# Fitting a nanobody to a charged face of a glutaredoxin domain

This site on the glutaredoxin domain-containing protein from a Bdellovibrionales bacterium posed a problem of mixed chemistry. Small nonpolar patches lay among glutamates and arginines on a largely helical surface. Covering such patches can also take water away from the charges beside them, a cost that a binder has to avoid or repay.

Target sequence: MDQSVANRQSRRRVWTSEEIRSKVESSKVVLFTKGTKEQPRCGFSERAFVELEPWSSEVEVINVCEDSSIIPALRSVVGRKALPLVSVDGTFHSCSDDLPKMLESGELRHQVEKVFSKN

Starting nanobody: QVQLQESGGGLEQPGGSLRLSCATSGVTGEILYTGWYRQAPGKQRELVATFFRSGNTDYADFVEGRFTISRDNAKNTVYLQMNGLRPEDTAVYYCHAVEYIRSARILNDYWGQGTQVTVSS

All structures and binding effects here were model predictions, and experiments might show something different. Residues were numbered sequentially along each chain, without an antibody numbering scheme. Each variant was compared with the working design, the best sequence up to that point.

## CDR2 and the helix around target R47

The first replacement was T to E at position 50 in CDR2, where the threonine had hydrogen-bonded to target R47. Predicted binding was far weaker. The variant could not be placed reliably on the target, so no salt bridge could be established. The longer, charged side chain may have fitted poorly beside an arginine that had acidic neighbors of its own.

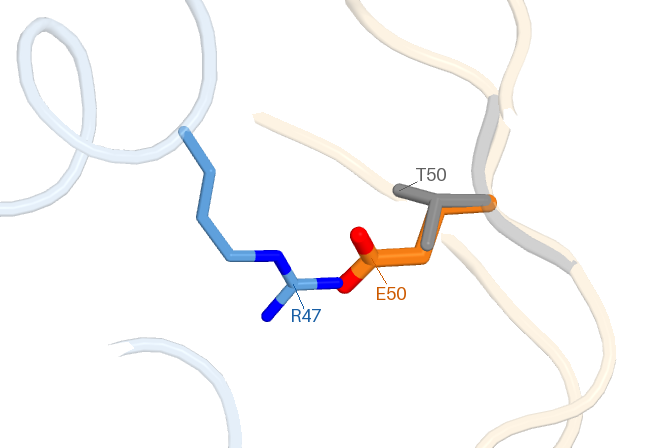
T to E at position 50, laid onto the earlier pose near target R47, with the old side chain gray, the new one orange and the target blue. These views use one predicted model apiece and draw its polar contacts as dashes; the text counts only contacts that most of the models share.

One variant combined L to V at position 32, F to H at 52, R to S at 53 and S to N at 54. Binder L32 had rested against target V50 and E53, and F52 against target E46, R47 and V50. Binder R53 had formed a salt bridge with target E53, and S54 a hydrogen bond with target E46. The combination ranked far worse and gave no dependable pose. Reduced nonpolar contact was a plausible cause, but no single replacement could be blamed.

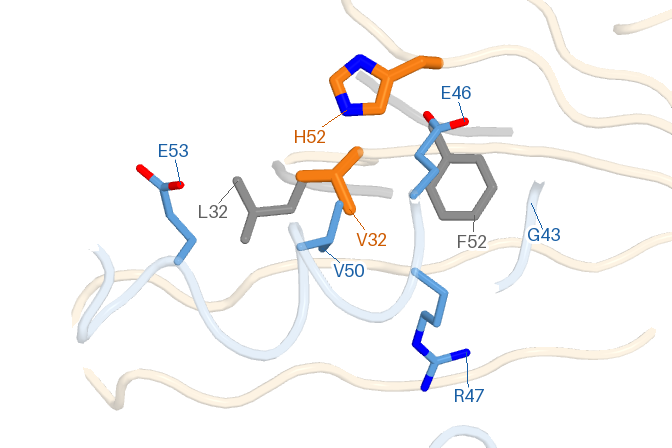
F to H at position 52 and L to V at 32, with target G43, E46, R47, V50 and E53.

## CDR3 along target P54 and R109

Binder D109 had made a salt bridge with target R109. With D to E at position 109, computed binding went down. The bridge survived, so the contacts alone did not explain the decline, although glutamate's extra methylene may have made the pairing less comfortable.

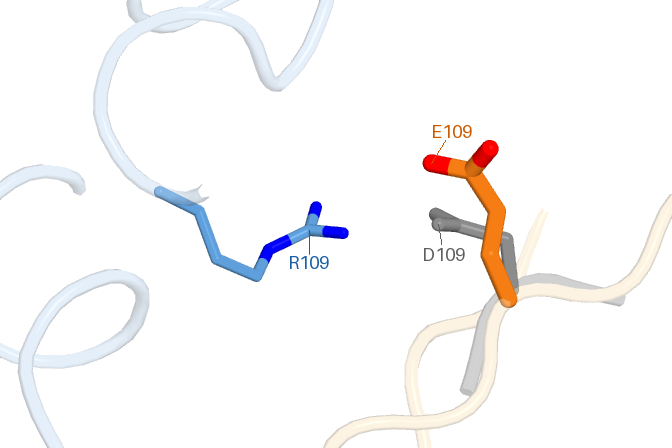
D to E at position 109, beside target R109.

The next variant carried Y to H at position 33, T to S at 50, Y to N at 100 and L to W at 107. Binder Y33 had hydrogen-bonded to target R47 and E51 while covering R47 and V50, and binder T50 had also bonded to that arginine. In CDR3, Y100 had lain against target E53 and P54, and L107 against target E51, P54 and R109. The set was computed to be highly unfavorable. No trustworthy complex emerged, perhaps because so much of the contact surface changed shape at once.

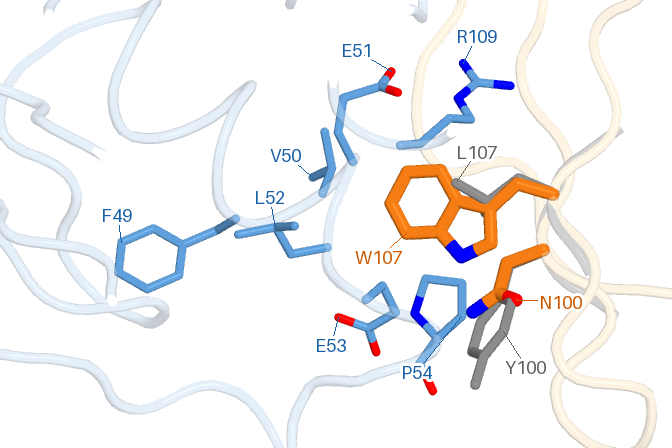
L to W at position 107 and Y to N at 100, overlaid on the earlier pose with target F49 through P54 and R109.

I to R at position 106 changed a CDR3 residue that had held no lasting contact with the target. Predicted binding was stronger, and this became the working design. The new arginine only grazed target P54, while binder R102 lost its salt bridge to target E53. Those contacts offered little explanation, but an exposed positive charge may have suited this acidic surface better than an exposed hydrocarbon.

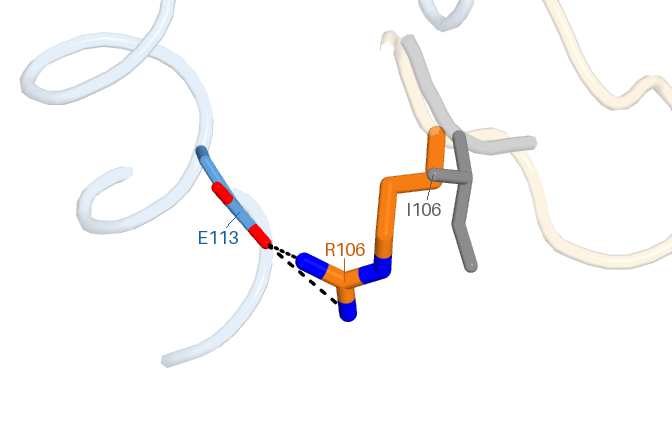
I to R at position 106, shown with target E113.

## CDR1 and CDR2 across the helical face

In CDR2, N56 had hydrogen-bonded to target E46. The replacement N to F at position 56 was far inferior by the score. The phenylalanine found no consistent partner and the nanobody shifted, suggesting that a bulky ring without hydrogen-bonding groups could not stand in for the small amide.

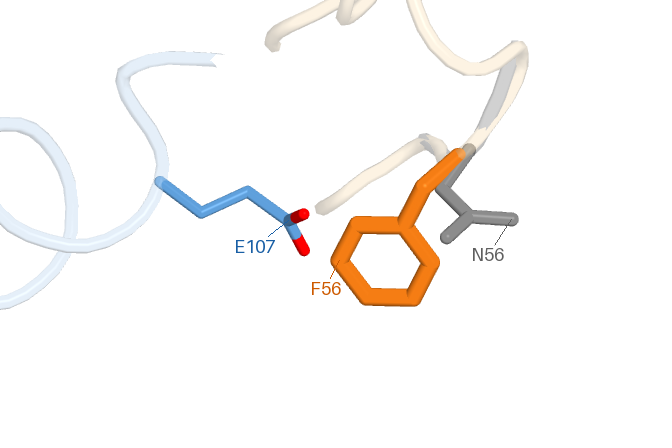
N to F at position 56, with target E107 and the old binder laid onto the new pose.

Y to L at position 33 removed the CDR1 tyrosine that had bonded to target R47 and E51 and rested on R47 and V50. Computed binding went up, and L33 joined R106 in the working design. Leucine kept the packing against target R47 and V50, although the tyrosine's hydrogen bonds disappeared, as did the one from binder T50. Those bonds may have barely repaid the cost of displacing water, leaving a compact nonpolar side chain as the better fit.

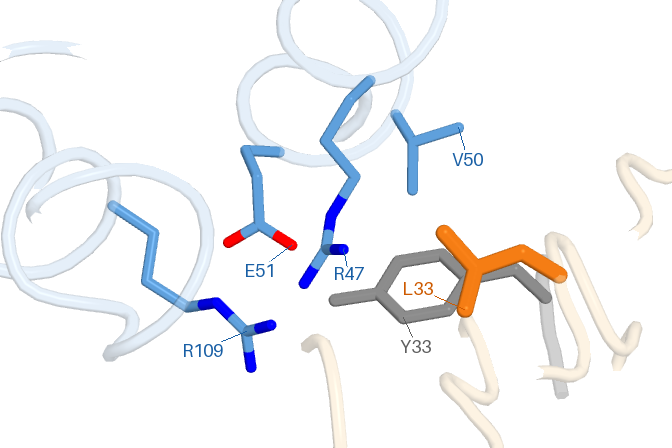
Y to L at position 33, among target R47, V50, E51 and R109.

Elsewhere in CDR1, T to I at position 28 altered a residue with no regular target partner. The ranking was essentially unchanged, and the working design kept threonine. Isoleucine also stayed clear of the target, consistent with a position outside the interface.

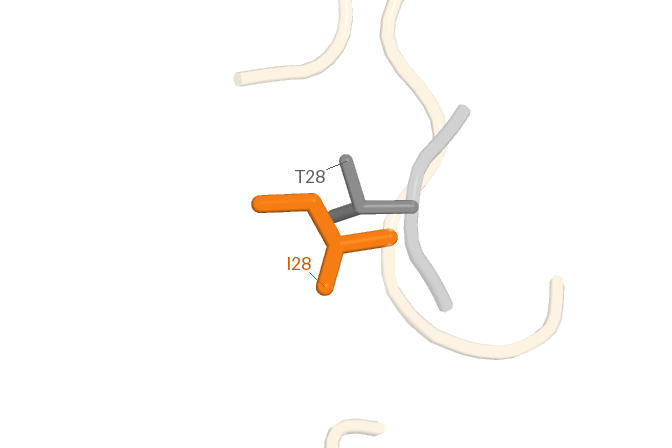
T to I at position 28, with no target residue near enough to draw.

Another variant brought together L to A at position 33, F to Y at 52, Y to N at 100 and R to G at 105. Binder L33 and F52 had both covered target R47 and V50, and binder Y100 had covered target E53 and P54. Binder R105 had bonded to the backbone of target P54 and paired with target E58. Computed binding fell sharply, and no reliable pose remained. Shortening several contacting side chains probably removed too much support, though their separate effects were unresolved.

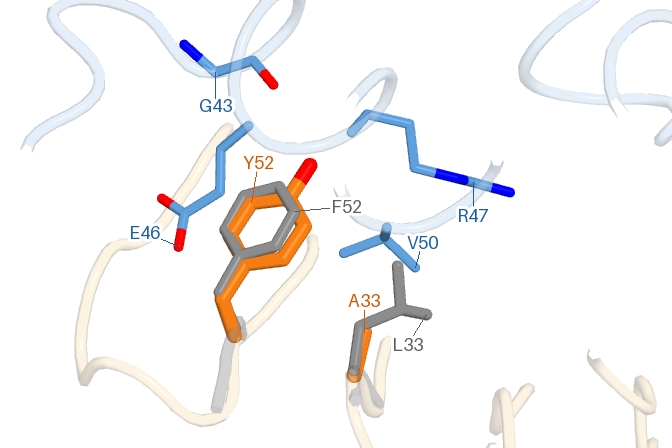
F to Y at position 52 and L to A at 33, placed on the earlier pose with target G43, E46, R47 and V50.

L to D at position 33 put a carboxylate where leucine had met target R47 and V50. This variant ranked far worse. The nanobody moved, the aspartate paired with target R109, and binder L47 and D58 lost their packing on target E104 and G43, respectively. The new salt bridge apparently could not make up for losing a nonpolar partner for target V50.

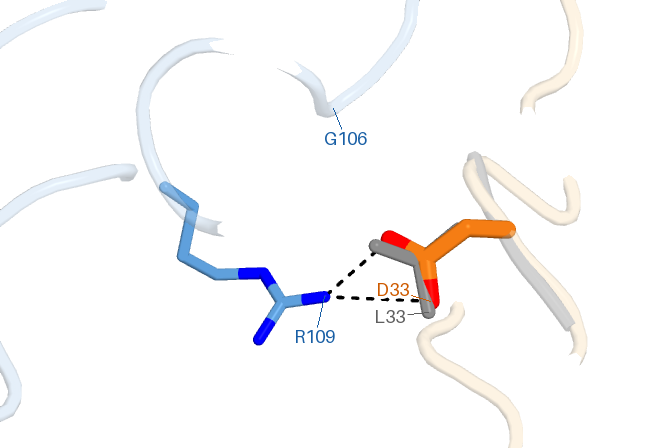
L to D at position 33, with target G106 and R109 and the old binder superimposed on the new pose.

The salt bridge from binder R53 to target E53 was removed by R to G at position 53. Predicted binding stayed about level, and the replacement was not carried forward. Glycine made no stable contact, but binder R102 resumed its bridge to the same glutamate, which may have compensated.

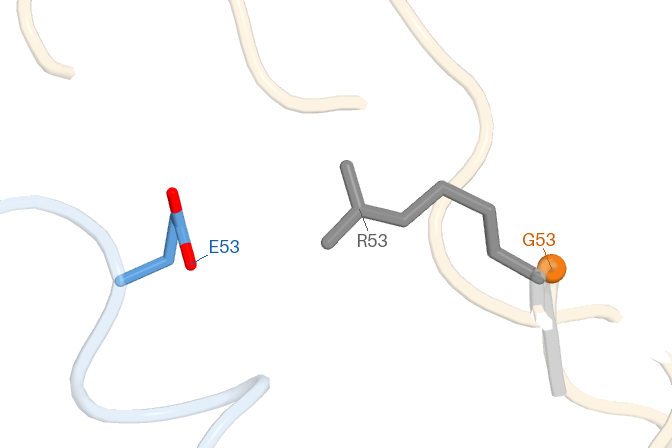
R to G at binder position 53, beside target E53.

## The surface from target E46 to R109

V to N at position 98 changed a CDR3 residue that had lightly brushed target V50, E51 and R109. The variant was inferior by the score. Asparagine packed against target V50 and binder T50 regained its bond to target R47, while binder R53 lost its salt bridge. Placing an amide against a nonpolar side chain may have cost more than the closer contact returned.

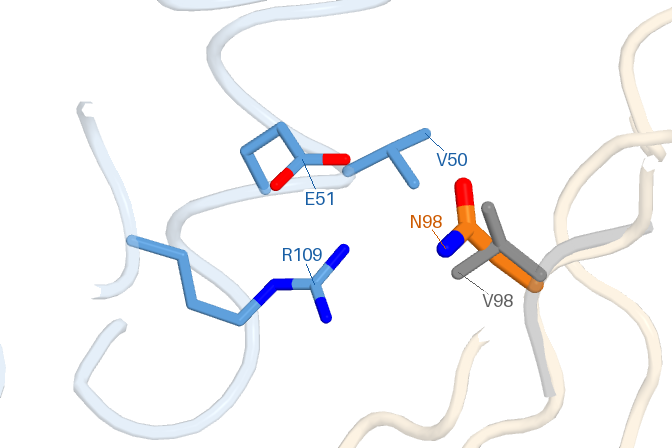
V to N at position 98, with target V50, E51 and R109.

N to H at position 56, D to S at 58, L to Y at 107 and D to Y at 109 were made together. In CDR2, N56 had bonded to target E46 and D58 had touched target G43. In CDR3, L107 had lain against target E51, P54 and R109, and D109 had paired with that arginine. Predicted binding was much weaker, with no credible placement of the nanobody. Lost polar contacts and crowding by the new rings could both have contributed.

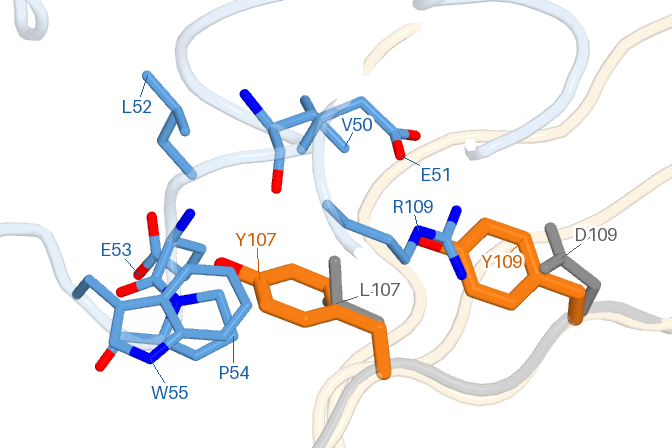
L to Y at position 107 and D to Y at 109, overlaid on the earlier pose with target V50 through W55 and R109.

The ring of binder F52 had spanned target E46, R47 and V50. F to K at position 52 was computed to be strongly unfavorable. Lysine retained packing only on target E46, without a salt bridge, while binder L47 gained a backbone hydrogen bond to target E104. A flexible, charged chain seemed a poor substitute for a broad nonpolar face across the helix.

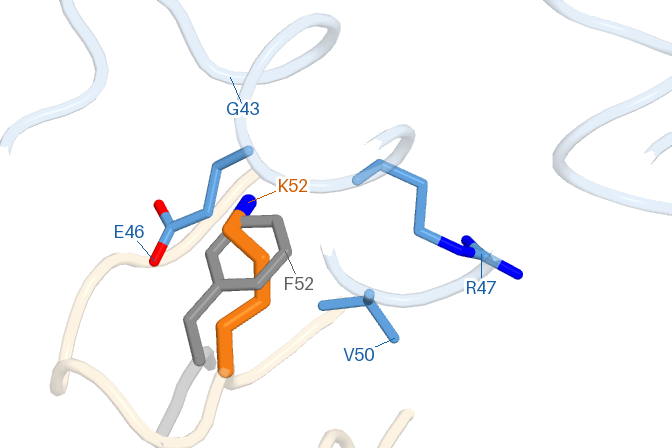
F to K at position 52, facing target G43, E46, R47 and V50.

N to R at position 56 placed a positive charge where asparagine had bonded to target E46. Computed binding dropped steeply, and the pose became uncertain. Together with the phenylalanine result, this suggested that the position had little tolerance for a large side chain, even one of complementary charge.

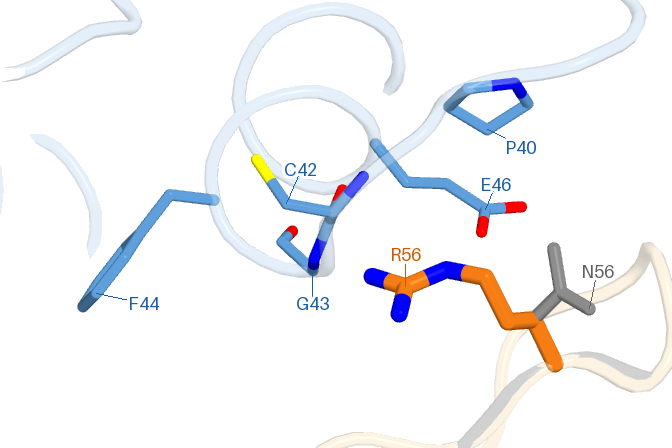
N to R at position 56, laid onto the earlier pose near target P40, C42, G43, F44 and E46.

## CDR3 between target E58 and R109

L to W at position 107 was then made alone, enlarging the residue that sat among target E51, P54 and R109. It ranked far below the working design and yielded no convincing complex. The indole was probably too large for the space, which would also fit the earlier combinations containing tryptophan or tyrosine here.

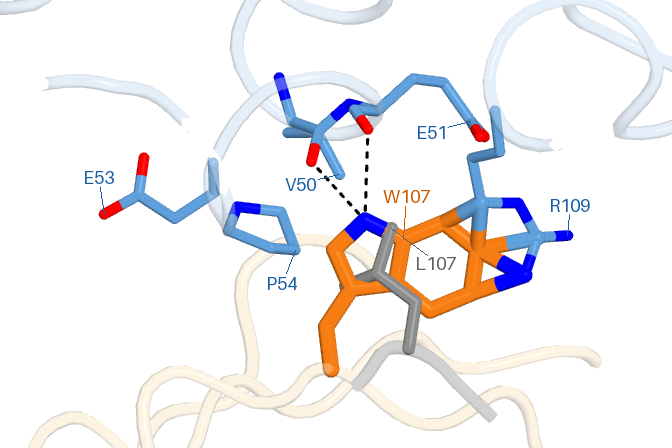
L to W at position 107, with target V50, E51, E53, P54 and R109.

D to N at position 109 neutralized the partner of target R109 with little change in size. Predicted binding was weaker. Asparagine made only glancing contact with the arginine, and packing was lost between binder L33 and target R47 and between binder L47 and target E104. Binder Y37 gained packing on that glutamate, and binder T50 bonded to target R47. Alongside the glutamate variant, this implied that both the charge and the short reach of aspartate mattered.

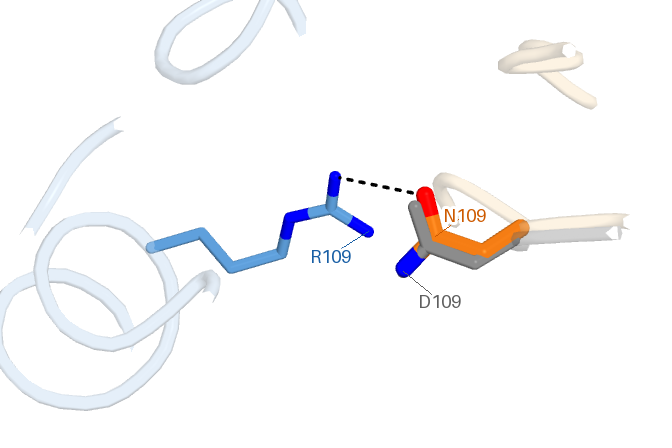
D to N at position 109, next to target R109.

Binder R105 had hydrogen-bonded to the backbone of target P54 and formed a salt bridge with target E58. Reversing its charge, by R to D at position 105, was far inferior by the score. No binding arrangement could be assigned with confidence. Aspartate could not donate the hydrogen bond and was probably repelled by the glutamate.

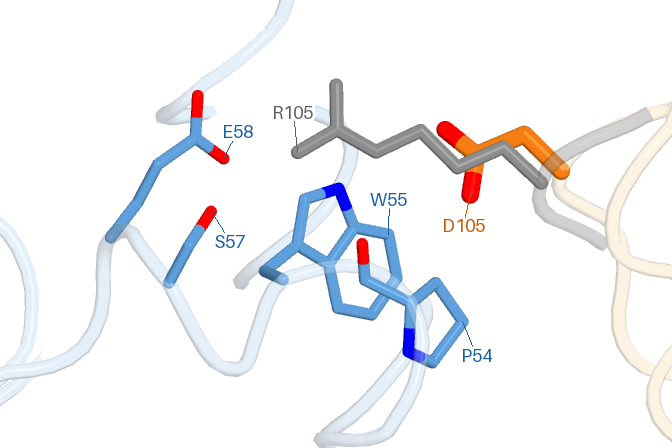
R to D at position 105, set on the earlier pose with target P54, W55, S57 and E58.

## CDR2 beside target G43 and F44

A further variant combined T to I at position 28, T to N at 50, S to G at 54 and D to L at 58. Neither threonine had a persistent target contact in the working design, whereas binder S54 had bonded to target E46 and binder D58 had rested on target G43. The variant ranked better, and all its replacements were kept.

Binder N50 hydrogen-bonded to target R47, and binder L58 covered target F44 as well as G43. Binder G54 only skimmed target E46, and I28 remained out of contact. Elsewhere, binder Y37 gained packing on target E104 and binder R53 lost its salt bridge. The wider nonpolar contact, the new hydrogen bond and the removal of a negative charge were all plausible contributors, but none was isolated.

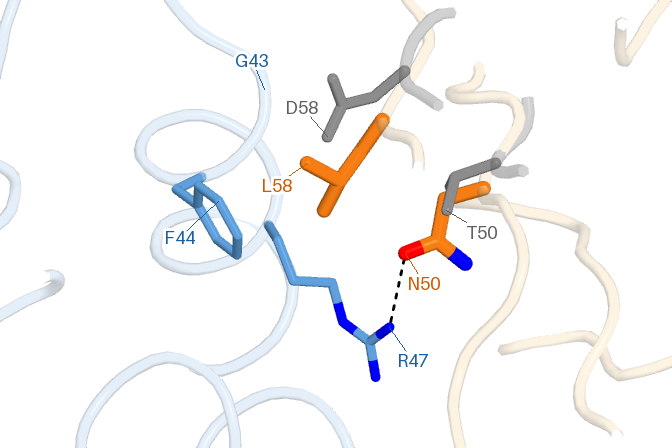
D to L at position 58 and T to N at 50, with target G43, F44 and R47.

## The interface as a whole

That variant was the best overall, carrying I28, L33, N50, G54, L58 and R106. It ranked far better than the starting nanobody, and its interface was predicted with confidence.

Final sequence: QVQLQESGGGLEQPGGSLRLSCATSGVIGEILLTGWYRQAPGKQRELVANFFRGGNTLYADFVEGRFTISRDNAKNTVYLQMNGLRPEDTAVYYCHAVEYIRSARRLNDYWGQGTQVTVSS

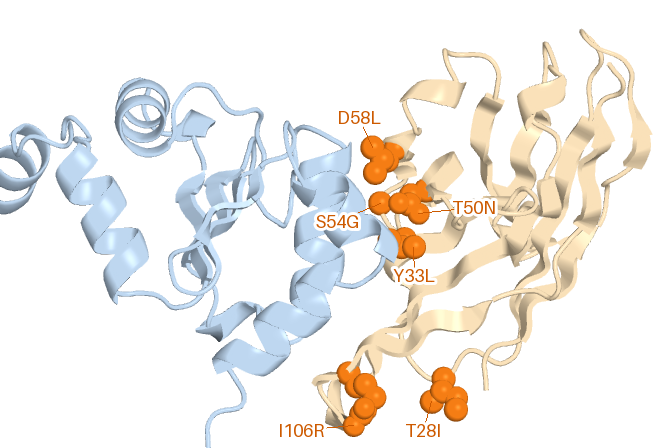
The final complex, with the target pale blue, the binder pale orange and side chains that differ from the start as orange spheres.

The predictions favored nonpolar cover over target V50, P54 and the hydrocarbon portions of their charged neighbors. On the binder, this meant leucine at 33 and 107, phenylalanine at 52, and valine over asparagine at 98. Binder L32, L58 and Y100 extended the cover but were changed only in combinations, and framework Y37 and L47, which met target E104, were never varied.

Around that cover, the predictions favored closely matched polar partners: binder N56 for target E46, binder R105 for target E58 and the P54 backbone, and binder D109 for target R109. A neutral amide at binder position 50 appeared to suit target R47, and arginine was preferred to isoleucine at 106. The single replacements at binder positions 28 and 53 made little difference.

The changes to avoid, by these predictions, were acids at binder positions 33, 50 and 105, bulky side chains at 56 and 107, lysine at 52, and a longer or neutral residue at 109. Placing an opposite charge near a target residue did not by itself improve computed binding, which seemed to depend on the side chain also fitting the space.